Scientist: Which surface of the target does this binder cover?

Colleague: It covers a patch made of a short helical stretch at Asn5 and Ala9, a longer helix running from Gln43 to Asp55, the loop from Ser27 to Leu31, and the strand residues Leu32 to Ala34 with His35 and His36. Much of the loop and strand surface is nonpolar, while Gln43, Ser44 and Asp47 give the long helix a polar face. The target is a Roadblock/LAMTOR2 domain-containing protein, and the binder is a nanobody, numbered here sequentially along its chain. Structures and binding outcomes alike are computed estimates, so only experiments could confirm them.

Scientist: These are the two chains at the outset.
Target: MADLNSSCAELVGNVNDALGAAVVDLSSGLLLAAHHTVPYFTQSYLDAVAAAAVDMFRGKTITTVEQLLANQRGTAVQNSIKEVQMSTEHTYHFMSVIPGKENCLLVLITGRKANLGMGWSSLRTALPNVASMCP
Starting nanobody: QVQLVESGGGLVQAGGSLRLSCAASGFTDNSYDYAWYRQAPGKEREWVAAIFPIGGITRYADSVKGRFTISRDNAKNTVYLQMNSLKPEDTAVYYCNVRKISPSGDIQYYWGQGTQVTVSA

Predicted complex (target, then binder):
């Protein structure tokens, strides 16, 4: 029987140049699960990544934009960011809201030698299993 | 050995206040994330508040925002939950939770045994 930490470990093992994976609760900023292979992924580092993810997916700036879009479209626009690809000088970050669990986010972090397409394919393949274990 | 001991629960009338404490021992530093969860009878455990060491950031569930305040005293390795303007729907067992990234890279969870809060109408 798999748990969220083991799902993160499996994802890391499936992707070339993967450094770590995590499941983030977007409502609290708390890590629900993680696995990493590098010493510098400290608690403080992962907390900062989680806080940044919360800001990107649920922060005031994005919710303001969503309100403007809702007014222009005449329909509700809420929690509309589903995926984020972020590239830093040394890493790729693949982030996806988990289908059916709107406050859960799966994050994969790789070095720059990873294939972007394979990173997304592997992350998306992991989503159903991770979703079954999220609150 | 990590241990978390909650205290401060009890019976209080609606509109009243309680302060919960979570004393932590067996930790080597104070870099952990602390959270409060609660579980009402017949319901799933739900998140209430979190406090992070970085930046002194605090977060709250919508149902308690403005009424509850989480804080920490690093010298005592203790986390508090100040609960004001209590409502009957706040009745639950309140659990302290700590999570830390292990040396193997996984999240490790530590839970206290809980303290009962009962809010009468």
């Amino acid at each position: 029987m798999a748990d969220l930490n083991s799902s993160c470990a499996e994802l890391v093992g499936n992707v070339n140049d993967a450094l770590g994976a995590a499941v983030v609760d977007l409502s609290s900023g708390l890590l629900l699960a993680a696995h990493h292979t590098v010493p510098y992924f400290t608690q403080s580092y992962l907390d900062a990544v989680a806080a940044a993810a919360v800001d990107m997916f649920r922060g005031k700036t994005i919710t303001t934009v969503e309100q403007l879009l809702a007014n222009q479209r005449g329909t509700a626009v809420q929690n509309s960011i589903k995926e984020v690809q972020m590239s830093t000088e040394h890493t790729y970050h693949f982030m996806s809201v988990i289908p059916g669990k709107e406050n859960c986010l799966l994050v994969l972090i790789t070095g720059r030698k990873a294939n972007l397409g394979m990173g997304w394919s592997s992350l998306r393949t992991a989503l159903p299993n991770v979703a079954s274990m999220c609150p | 050995q990590v241990q978390l001991v909650e205290s401060g629960g009890g019976l209080v009338q609606a509109g009243g206040s309680l302060r919960l404490s979570c004393a932590a021992s067996g930790f080597t530093d104070n870099s952990y994330d602390y959270a409060w969860y609660r579980q009402a009878p017949g319901k799933e455990r739900e998140w209430v508040a979190a406090i992070f060491p970085i930046g002194g950031i605090t977060r709250y569930a919508d149902s308690v925002k403005g009424r509850f305040t989480i804080s920490r005293d690093n010298a005592k390795n203790t986390v508090y939950l100040q609960m004001n303007s209590l409502k009957p729907e706040d009745t639950a067992v309140y659990y302290c939770n700590v999570r830390k990234i292990s040396p193997s890279g996984d999240i490790q969870y530590y839970w206290g045994q809980g303290t009962q809060v009962t809010v009468s109408a």

Scientist: This is the first parent sequence, and a change replaces it only if predicted binding improves. What happens to binding when the nanobody carries p.Arg59Ile, in CDR2?

Colleague: Binding probably deteriorates, and by a large margin. Arg59 lies against the target's Ser28 and Val54. With Ile59 the model no longer places the residue reliably, so its new contacts can't be read. Losing a long, charged side chain may be the problem. Arg59 stays.

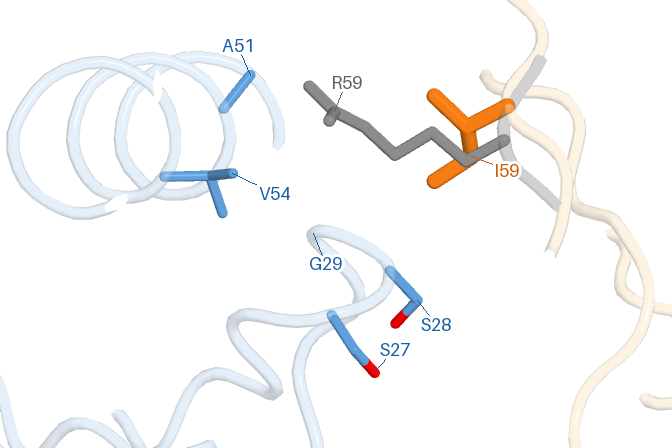
Close-up of p.Arg59Ile beside target residues Ser28 and Val54, with the old side chain gray, the new one orange and the target blue. Dashes in these pictures mark polar contacts in a single prediction; the text goes by what most predictions agree on, which may be fewer bonds.

Scientist: True or false: p.Ser31Asp, in CDR1, makes the nanobody a weaker binder of the target.

Colleague: False; it is predicted to become a much stronger one. Ser31 only grazes the target's Gln43. Asp31 lies against Gln43, and its side chain hydrogen-bonds to the backbone of Gln43 and Ser44 and to the Ser44 side chain. A charged, strongly hydrogen-bonding group plausibly suits this polar spot. Asp31 joins the parent sequence.

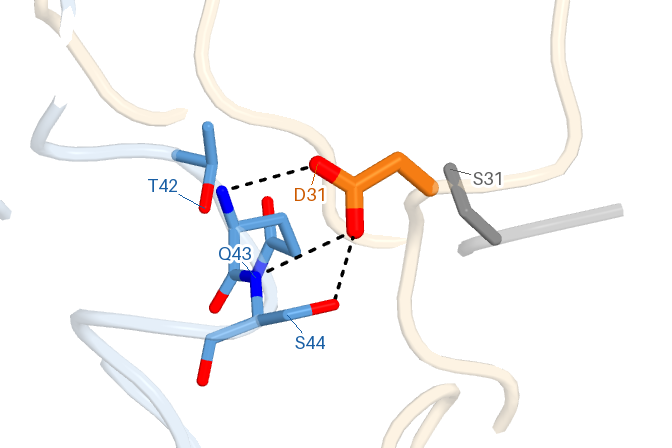
Close-up of p.Ser31Asp beside target residues Gln43 and Ser44.

Scientist: Do p.Asp31Arg and p.Asp33His, both in CDR1, together raise, lower or preserve binding?

Colleague: They are predicted to lower it, heavily. In the parent sequence, Asp31 makes the hydrogen bonds just described, while Asp33 bonds to Gln43 and touches Leu30 but sits close to the target's Asp47, a like charge. Neither replacement is placed reliably. Giving up Asp31's hydrogen bonds may contribute, but the pair can't be separated. Both aspartates stay.

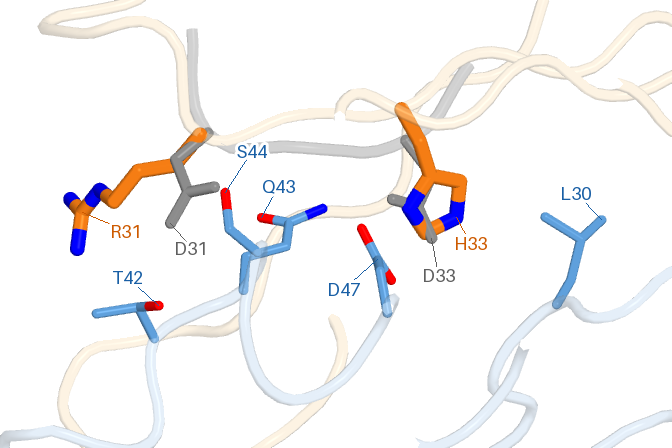
Close-up of p.Asp31Arg and p.Asp33His beside target residues Gln43, Ser44 and Asp47.

Scientist: Is the p.Arg99Leu variant, changed in CDR3, a poorer binder than the parent sequence?

Colleague: Yes, a poorer one, by prediction. Arg99 rests on the target's Leu30, and its side chain hydrogen-bonds to the backbone of Leu31. Leu99 touches both leucines, and its own backbone bonds to Gln43, but the side-chain hydrogen bond is gone. Loss of the positive charge may also count. Arg99 stays.

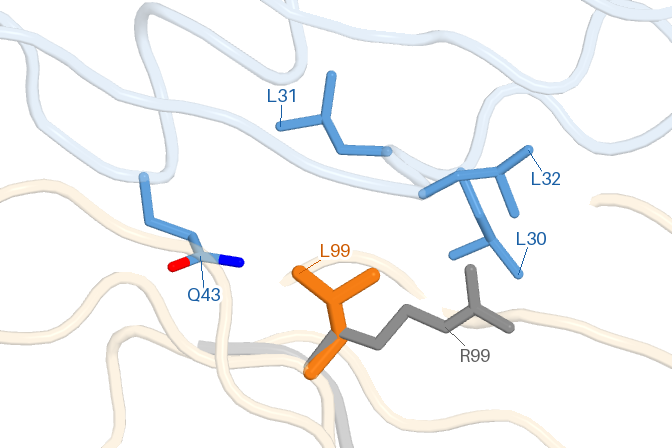
Close-up of p.Arg99Leu beside target residues Leu30, Leu31 and Gln43.

Scientist: What happens to binding with p.Ile107Leu, also in CDR3?

Colleague: Binding probably improves. Both residues keep a backbone hydrogen bond to the target's Asn5 and contact Leu31 and Ala33. Ile107 also touches Ala34. Leu107 reaches Leu32 instead and forms backbone-to-backbone hydrogen bonds with Ala34. The differently branched side chain may simply fit this nonpolar strand better. Leu107 enters the parent sequence.

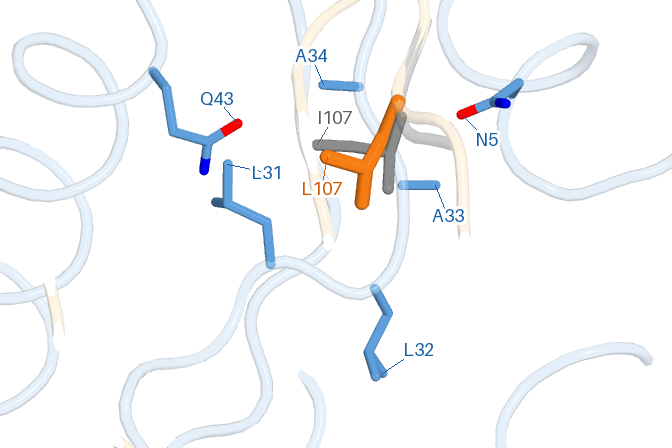
Close-up of p.Ile107Leu beside target residues Asn5, Leu32, Ala33 and Ala34.

Scientist: True or false: p.Asp33Ala in CDR1 and p.Asp106Phe in CDR3 together make the nanobody a weaker binder.

Colleague: False; the pair is predicted to make it a stronger one. Asp33 gives up its contacts with Leu30 and Gln43, including a hydrogen bond to Gln43, but also its closeness to Asp47. Asp106 touches Asn5 and hydrogen-bonds to His35; Phe106 lies against Asn5, Ala9 and His35. Less charge repulsion and more nonpolar contact are both plausible causes, and this trial can't divide the credit. Both changes are carried forward.

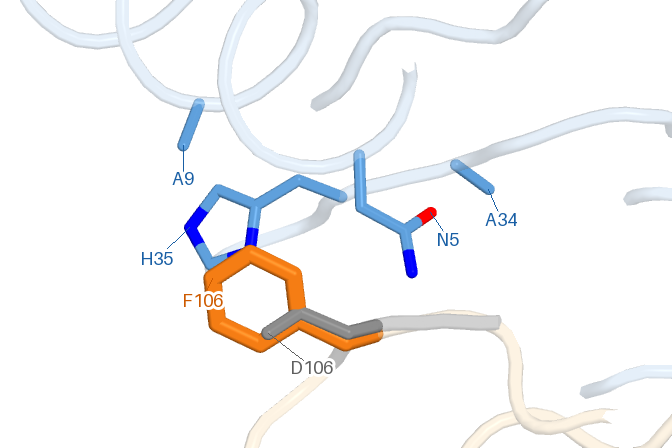
Close-up of p.Asp106Phe beside target residues Asn5, Ala9 and His35.

Scientist: Do p.Phe106Asp and p.Tyr109Ser, both in CDR3, raise, lower or preserve binding?

Colleague: They are expected to lower it. Asp106 regains the hydrogen bond to His35 but loses Ala9. Tyr109 rests on the target's Leu32 and hydrogen-bonds through its side chain to the backbone of Leu31 and Leu32; Ser109 keeps no lasting contact. The smaller serine probably can't reach, though the share due to each change is unknown. Phe106 and Tyr109 stay.

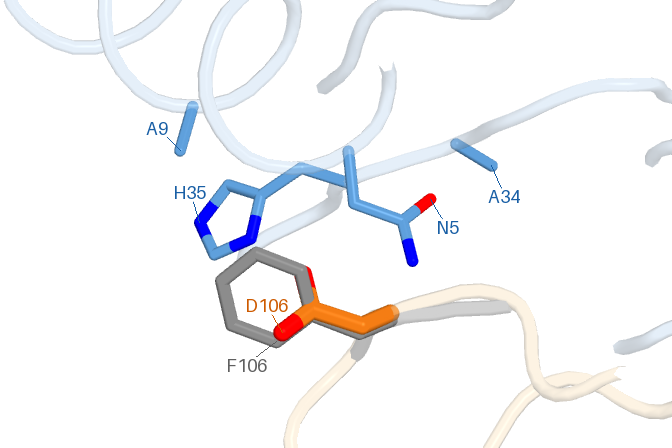
Close-up of p.Phe106Asp beside target residues Asn5, Ala9 and His35.

Scientist: Is the p.Tyr32Trp variant, changed in CDR1, a poorer binder than the parent sequence?

Colleague: Yes, it is predicted to be poorer. The direct contacts don't explain why: either residue only skims Gln43. Elsewhere, framework Trp47 loses its contact with the target's Leu30, which may be a side effect. Tyr32 stays.

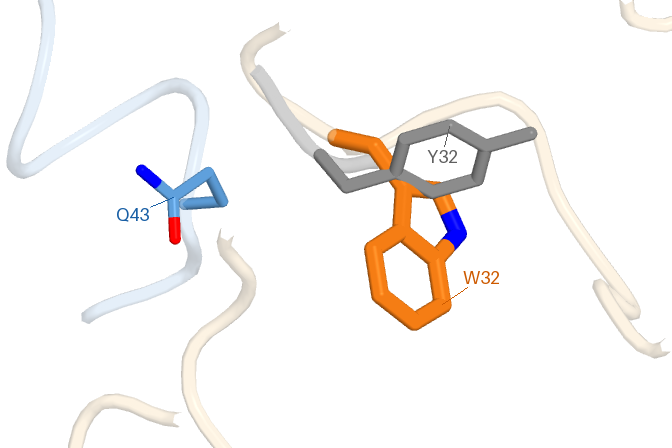
Close-up of p.Tyr32Trp beside target residue Gln43.

Scientist: What happens to binding with p.Ile54Arg in CDR2 and p.Ile101Thr in CDR3?

Colleague: Binding probably deteriorates. Ile54 touches Ser44 and Ala48, and Arg54 keeps only Ser44. Ile101 lies against His36, Gln43 and Leu46; Thr101 keeps His36 and the backbone hydrogen bond to Gln43, and adds a side-chain one there, but loses Leu46. The nanobody's Pro53 also comes away from the helix. Less nonpolar contact is a likely reason, with the blame unassigned. Both isoleucines stay.

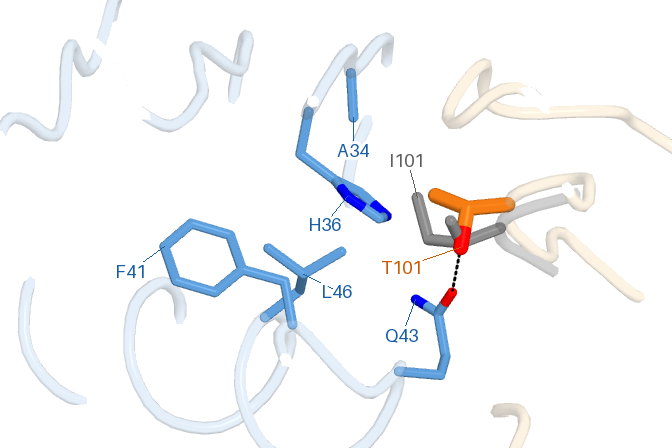
Close-up of p.Ile101Thr beside target residues His36, Gln43 and Leu46.

Scientist: True or false: p.Leu107Val makes the nanobody a weaker binder.

Colleague: True; it is predicted to become much weaker. Val107 keeps the backbone hydrogen bond to Asn5 and touches Leu31, Ala33 and Ala34, but it loses Leu32 and the backbone-to-backbone hydrogen bonds with Ala34. Valine is smaller, which may leave the strand less well covered. Leu107 stays.

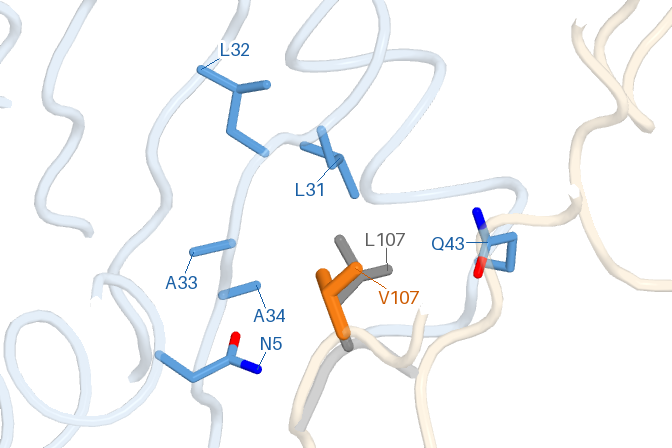
Close-up of p.Leu107Val beside target residues Asn5, Leu32, Ala33 and Ala34.

Scientist: Does p.Ala35Tyr, in CDR1, raise, lower or preserve binding?

Colleague: It is predicted to lower it substantially. Ala35 sits at the edge of contact with Leu30, and Tyr35 presses against that leucine. Meanwhile Ala50 loses Leu30, and Pro53 loses Gln43 and Asp47. The added bulk may push neighboring parts of the nanobody out of place. Ala35 stays.

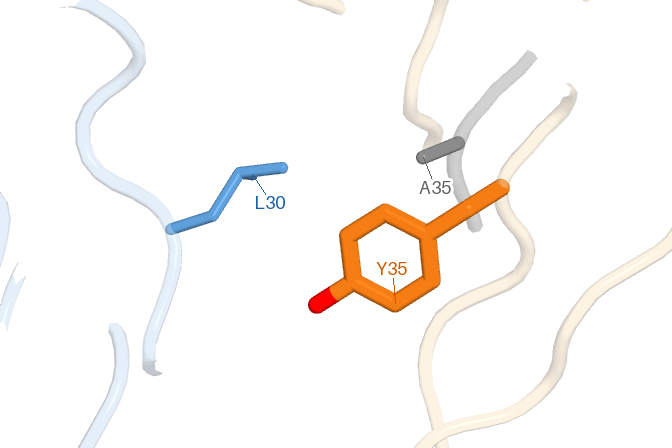
Close-up of p.Ala35Tyr beside target residue Leu30.

Scientist: Is the p.Phe106Met variant a poorer binder than the parent sequence?

Colleague: Yes, poorer, according to the prediction. Met106 still touches Asn5 and His35 but loses Ala9, and neighboring Gly105 loses its backbone hydrogen bond to His35. Methionine is nonpolar too, so the aromatic ring itself may matter. Phe106 stays.

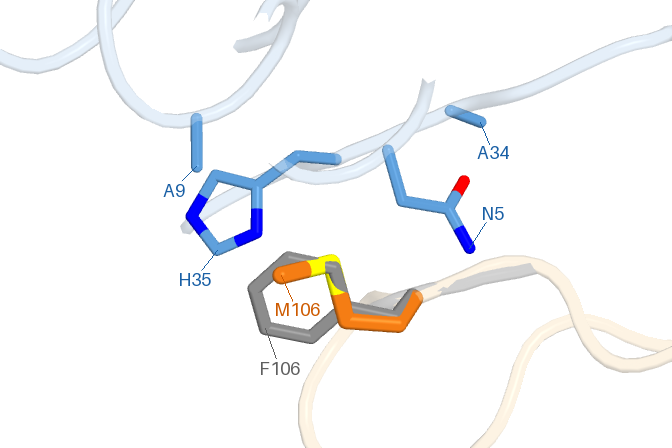
Close-up of p.Phe106Met beside target residues Asn5, Ala9 and His35.

Scientist: What happens to binding with p.Pro53Ala, in CDR2?

Colleague: Binding probably stays level. Pro53 touches Gln43, Ser44 and Asp47. Ala53 keeps the first two and meets Asp47 through a backbone hydrogen bond. That exchange may roughly balance the smaller side chain. With no gain, the parent sequence keeps Pro53.

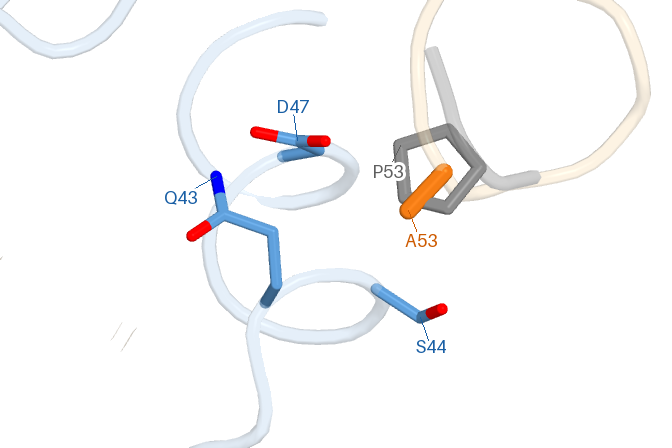
Close-up of p.Pro53Ala beside target residues Gln43, Ser44 and Asp47.

Scientist: True or false: p.Arg99Trp and p.Leu107Ile together make the nanobody a weaker binder.

Colleague: True; much weaker, by prediction. Trp99 covers Leu30 and Leu31, and its backbone bonds to Gln43, but Arg99's side-chain hydrogen bond to Leu31 disappears. Ile107 loses Leu32 and the backbone-to-backbone hydrogen bonds with Ala34. Pro53 loses its helix contacts as well. The poorer fit of isoleucine probably contributes, but the trial doesn't isolate it. Arg99 and Leu107 stay.

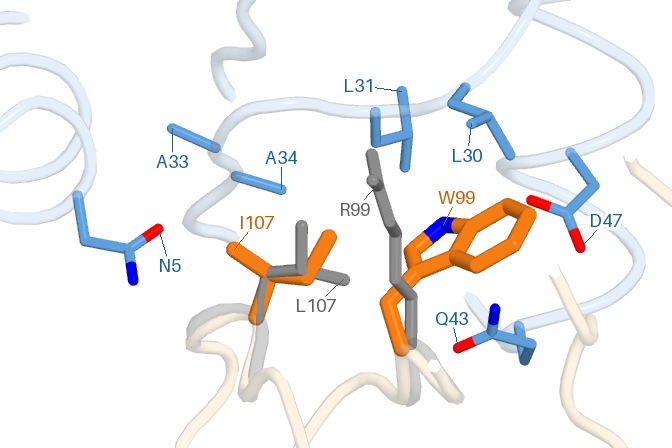
Close-up of p.Arg99Trp and p.Leu107Ile beside target residues Leu30, Leu31, Ala34 and Gln43.

Scientist: Does p.Phe52Leu, in CDR2, raise, lower or preserve binding?

Colleague: It is predicted to lower it. Phe52 spans Gly29, Leu30 and Asp47, whereas Leu52 touches only Asp47. A smaller side chain without a ring probably covers the loop less well. Phe52 stays.

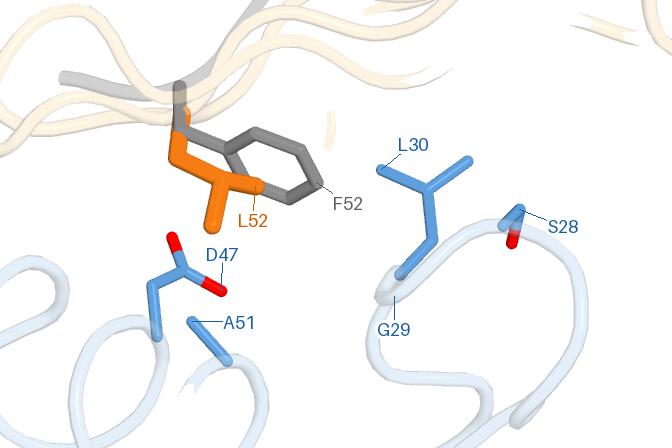
Close-up of p.Phe52Leu beside target residues Gly29, Leu30 and Asp47.

Scientist: Is the p.Arg99Tyr variant a poorer binder than the parent sequence?

Colleague: Yes, a poorer one is expected, though its own contacts don't show why. Tyr99 keeps Leu30 and the side-chain hydrogen bond to Leu31's backbone, and adds contact with Gln43 and a hydrogen bond to Asp47. Some contacts made by Asp31, Trp47 and Phe52 are lost. Missing positive charge is one possible reason, shared by every replacement tried here. Arg99 stays.

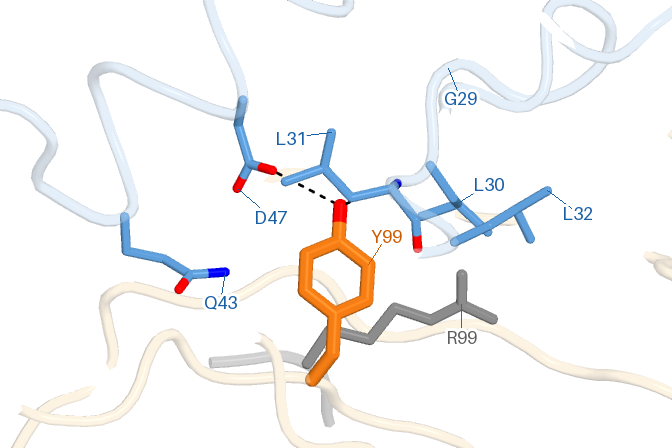
Close-up of p.Arg99Tyr beside target residues Leu30, Leu31, Gln43 and Asp47.

Scientist: What happens to binding with p.Phe52His in CDR2 and p.Gly105Tyr in CDR3?

Colleague: Binding probably deteriorates. His52 keeps Gly29 and Leu30 and hydrogen-bonds to Ser28's backbone, but loses Asp47. Tyr105 keeps Gly105's backbone hydrogen bonds to His35 and His36 and spreads over His36, Thr37, Val38 and Pro39. That extra contact brings no predicted benefit, and the contacts don't settle which change does the harm. Phe52 and Gly105 stay.

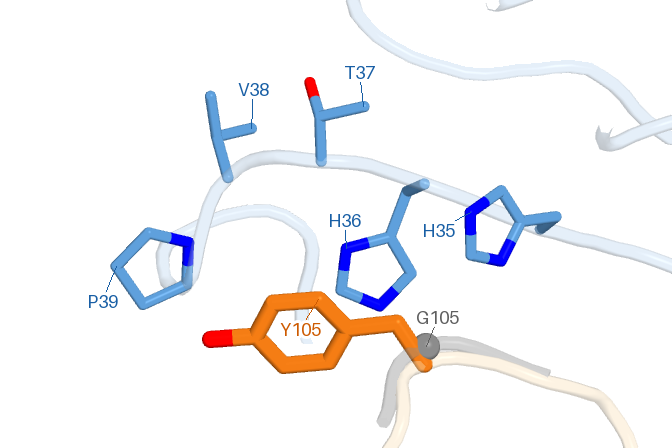
Close-up of p.Gly105Tyr beside target residues His36, Thr37, Val38 and Pro39.

Scientist: Which design stands as the best overall?

Colleague: The parent sequence from the last trial, carrying p.Ser31Asp, p.Asp33Ala, p.Asp106Phe and p.Ile107Leu. It is predicted to bind far better than the starting nanobody.
Best design: QVQLVESGGGLVQAGGSLRLSCAASGFTDNDYAYAWYRQAPGKEREWVAAIFPIGGITRYADSVKGRFTISRDNAKNTVYLQMNSLKPEDTAVYYCNVRKISPSGFLQYYWGQGTQVTVSA

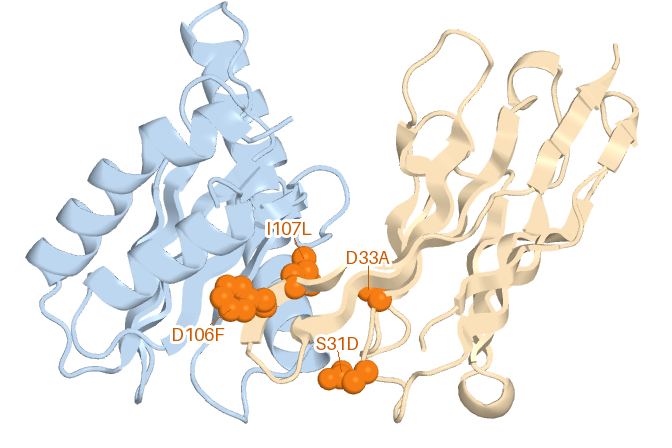
The whole final complex, with the target pale blue, the nanobody pale orange and the side chains that differ from the start shown as orange spheres.

Scientist: So what does this target want from a binder?

Colleague: The predictions favor matching each region with its own chemistry. At Gln43 and Ser44, they favor a hydrogen-bonding acid at position 31. Along Leu31 to Ala34, they favor leucine at 107; valine is much worse, and isoleucine is worse than leucine. By Asn5, Ala9 and His35, phenylalanine at 106 beats methionine, while its advantage over aspartate is seen only in paired changes.

Around the Ser28 to Leu31 loop, they favor phenylalanine at 52 and arginine at 99 and 59. Leucine and tyrosine each fall short at 99, even though tyrosine makes more contacts, so counting contacts is not enough. Position 35 is best kept small, and tyrosine at 32 is preferred to tryptophan. Position 53 tolerates proline or alanine.

Other lessons are less certain because the changes came in pairs: keep Ile54, Ile101, Gly105 and Tyr109, and avoid an acid at 33, near the target's Asp47.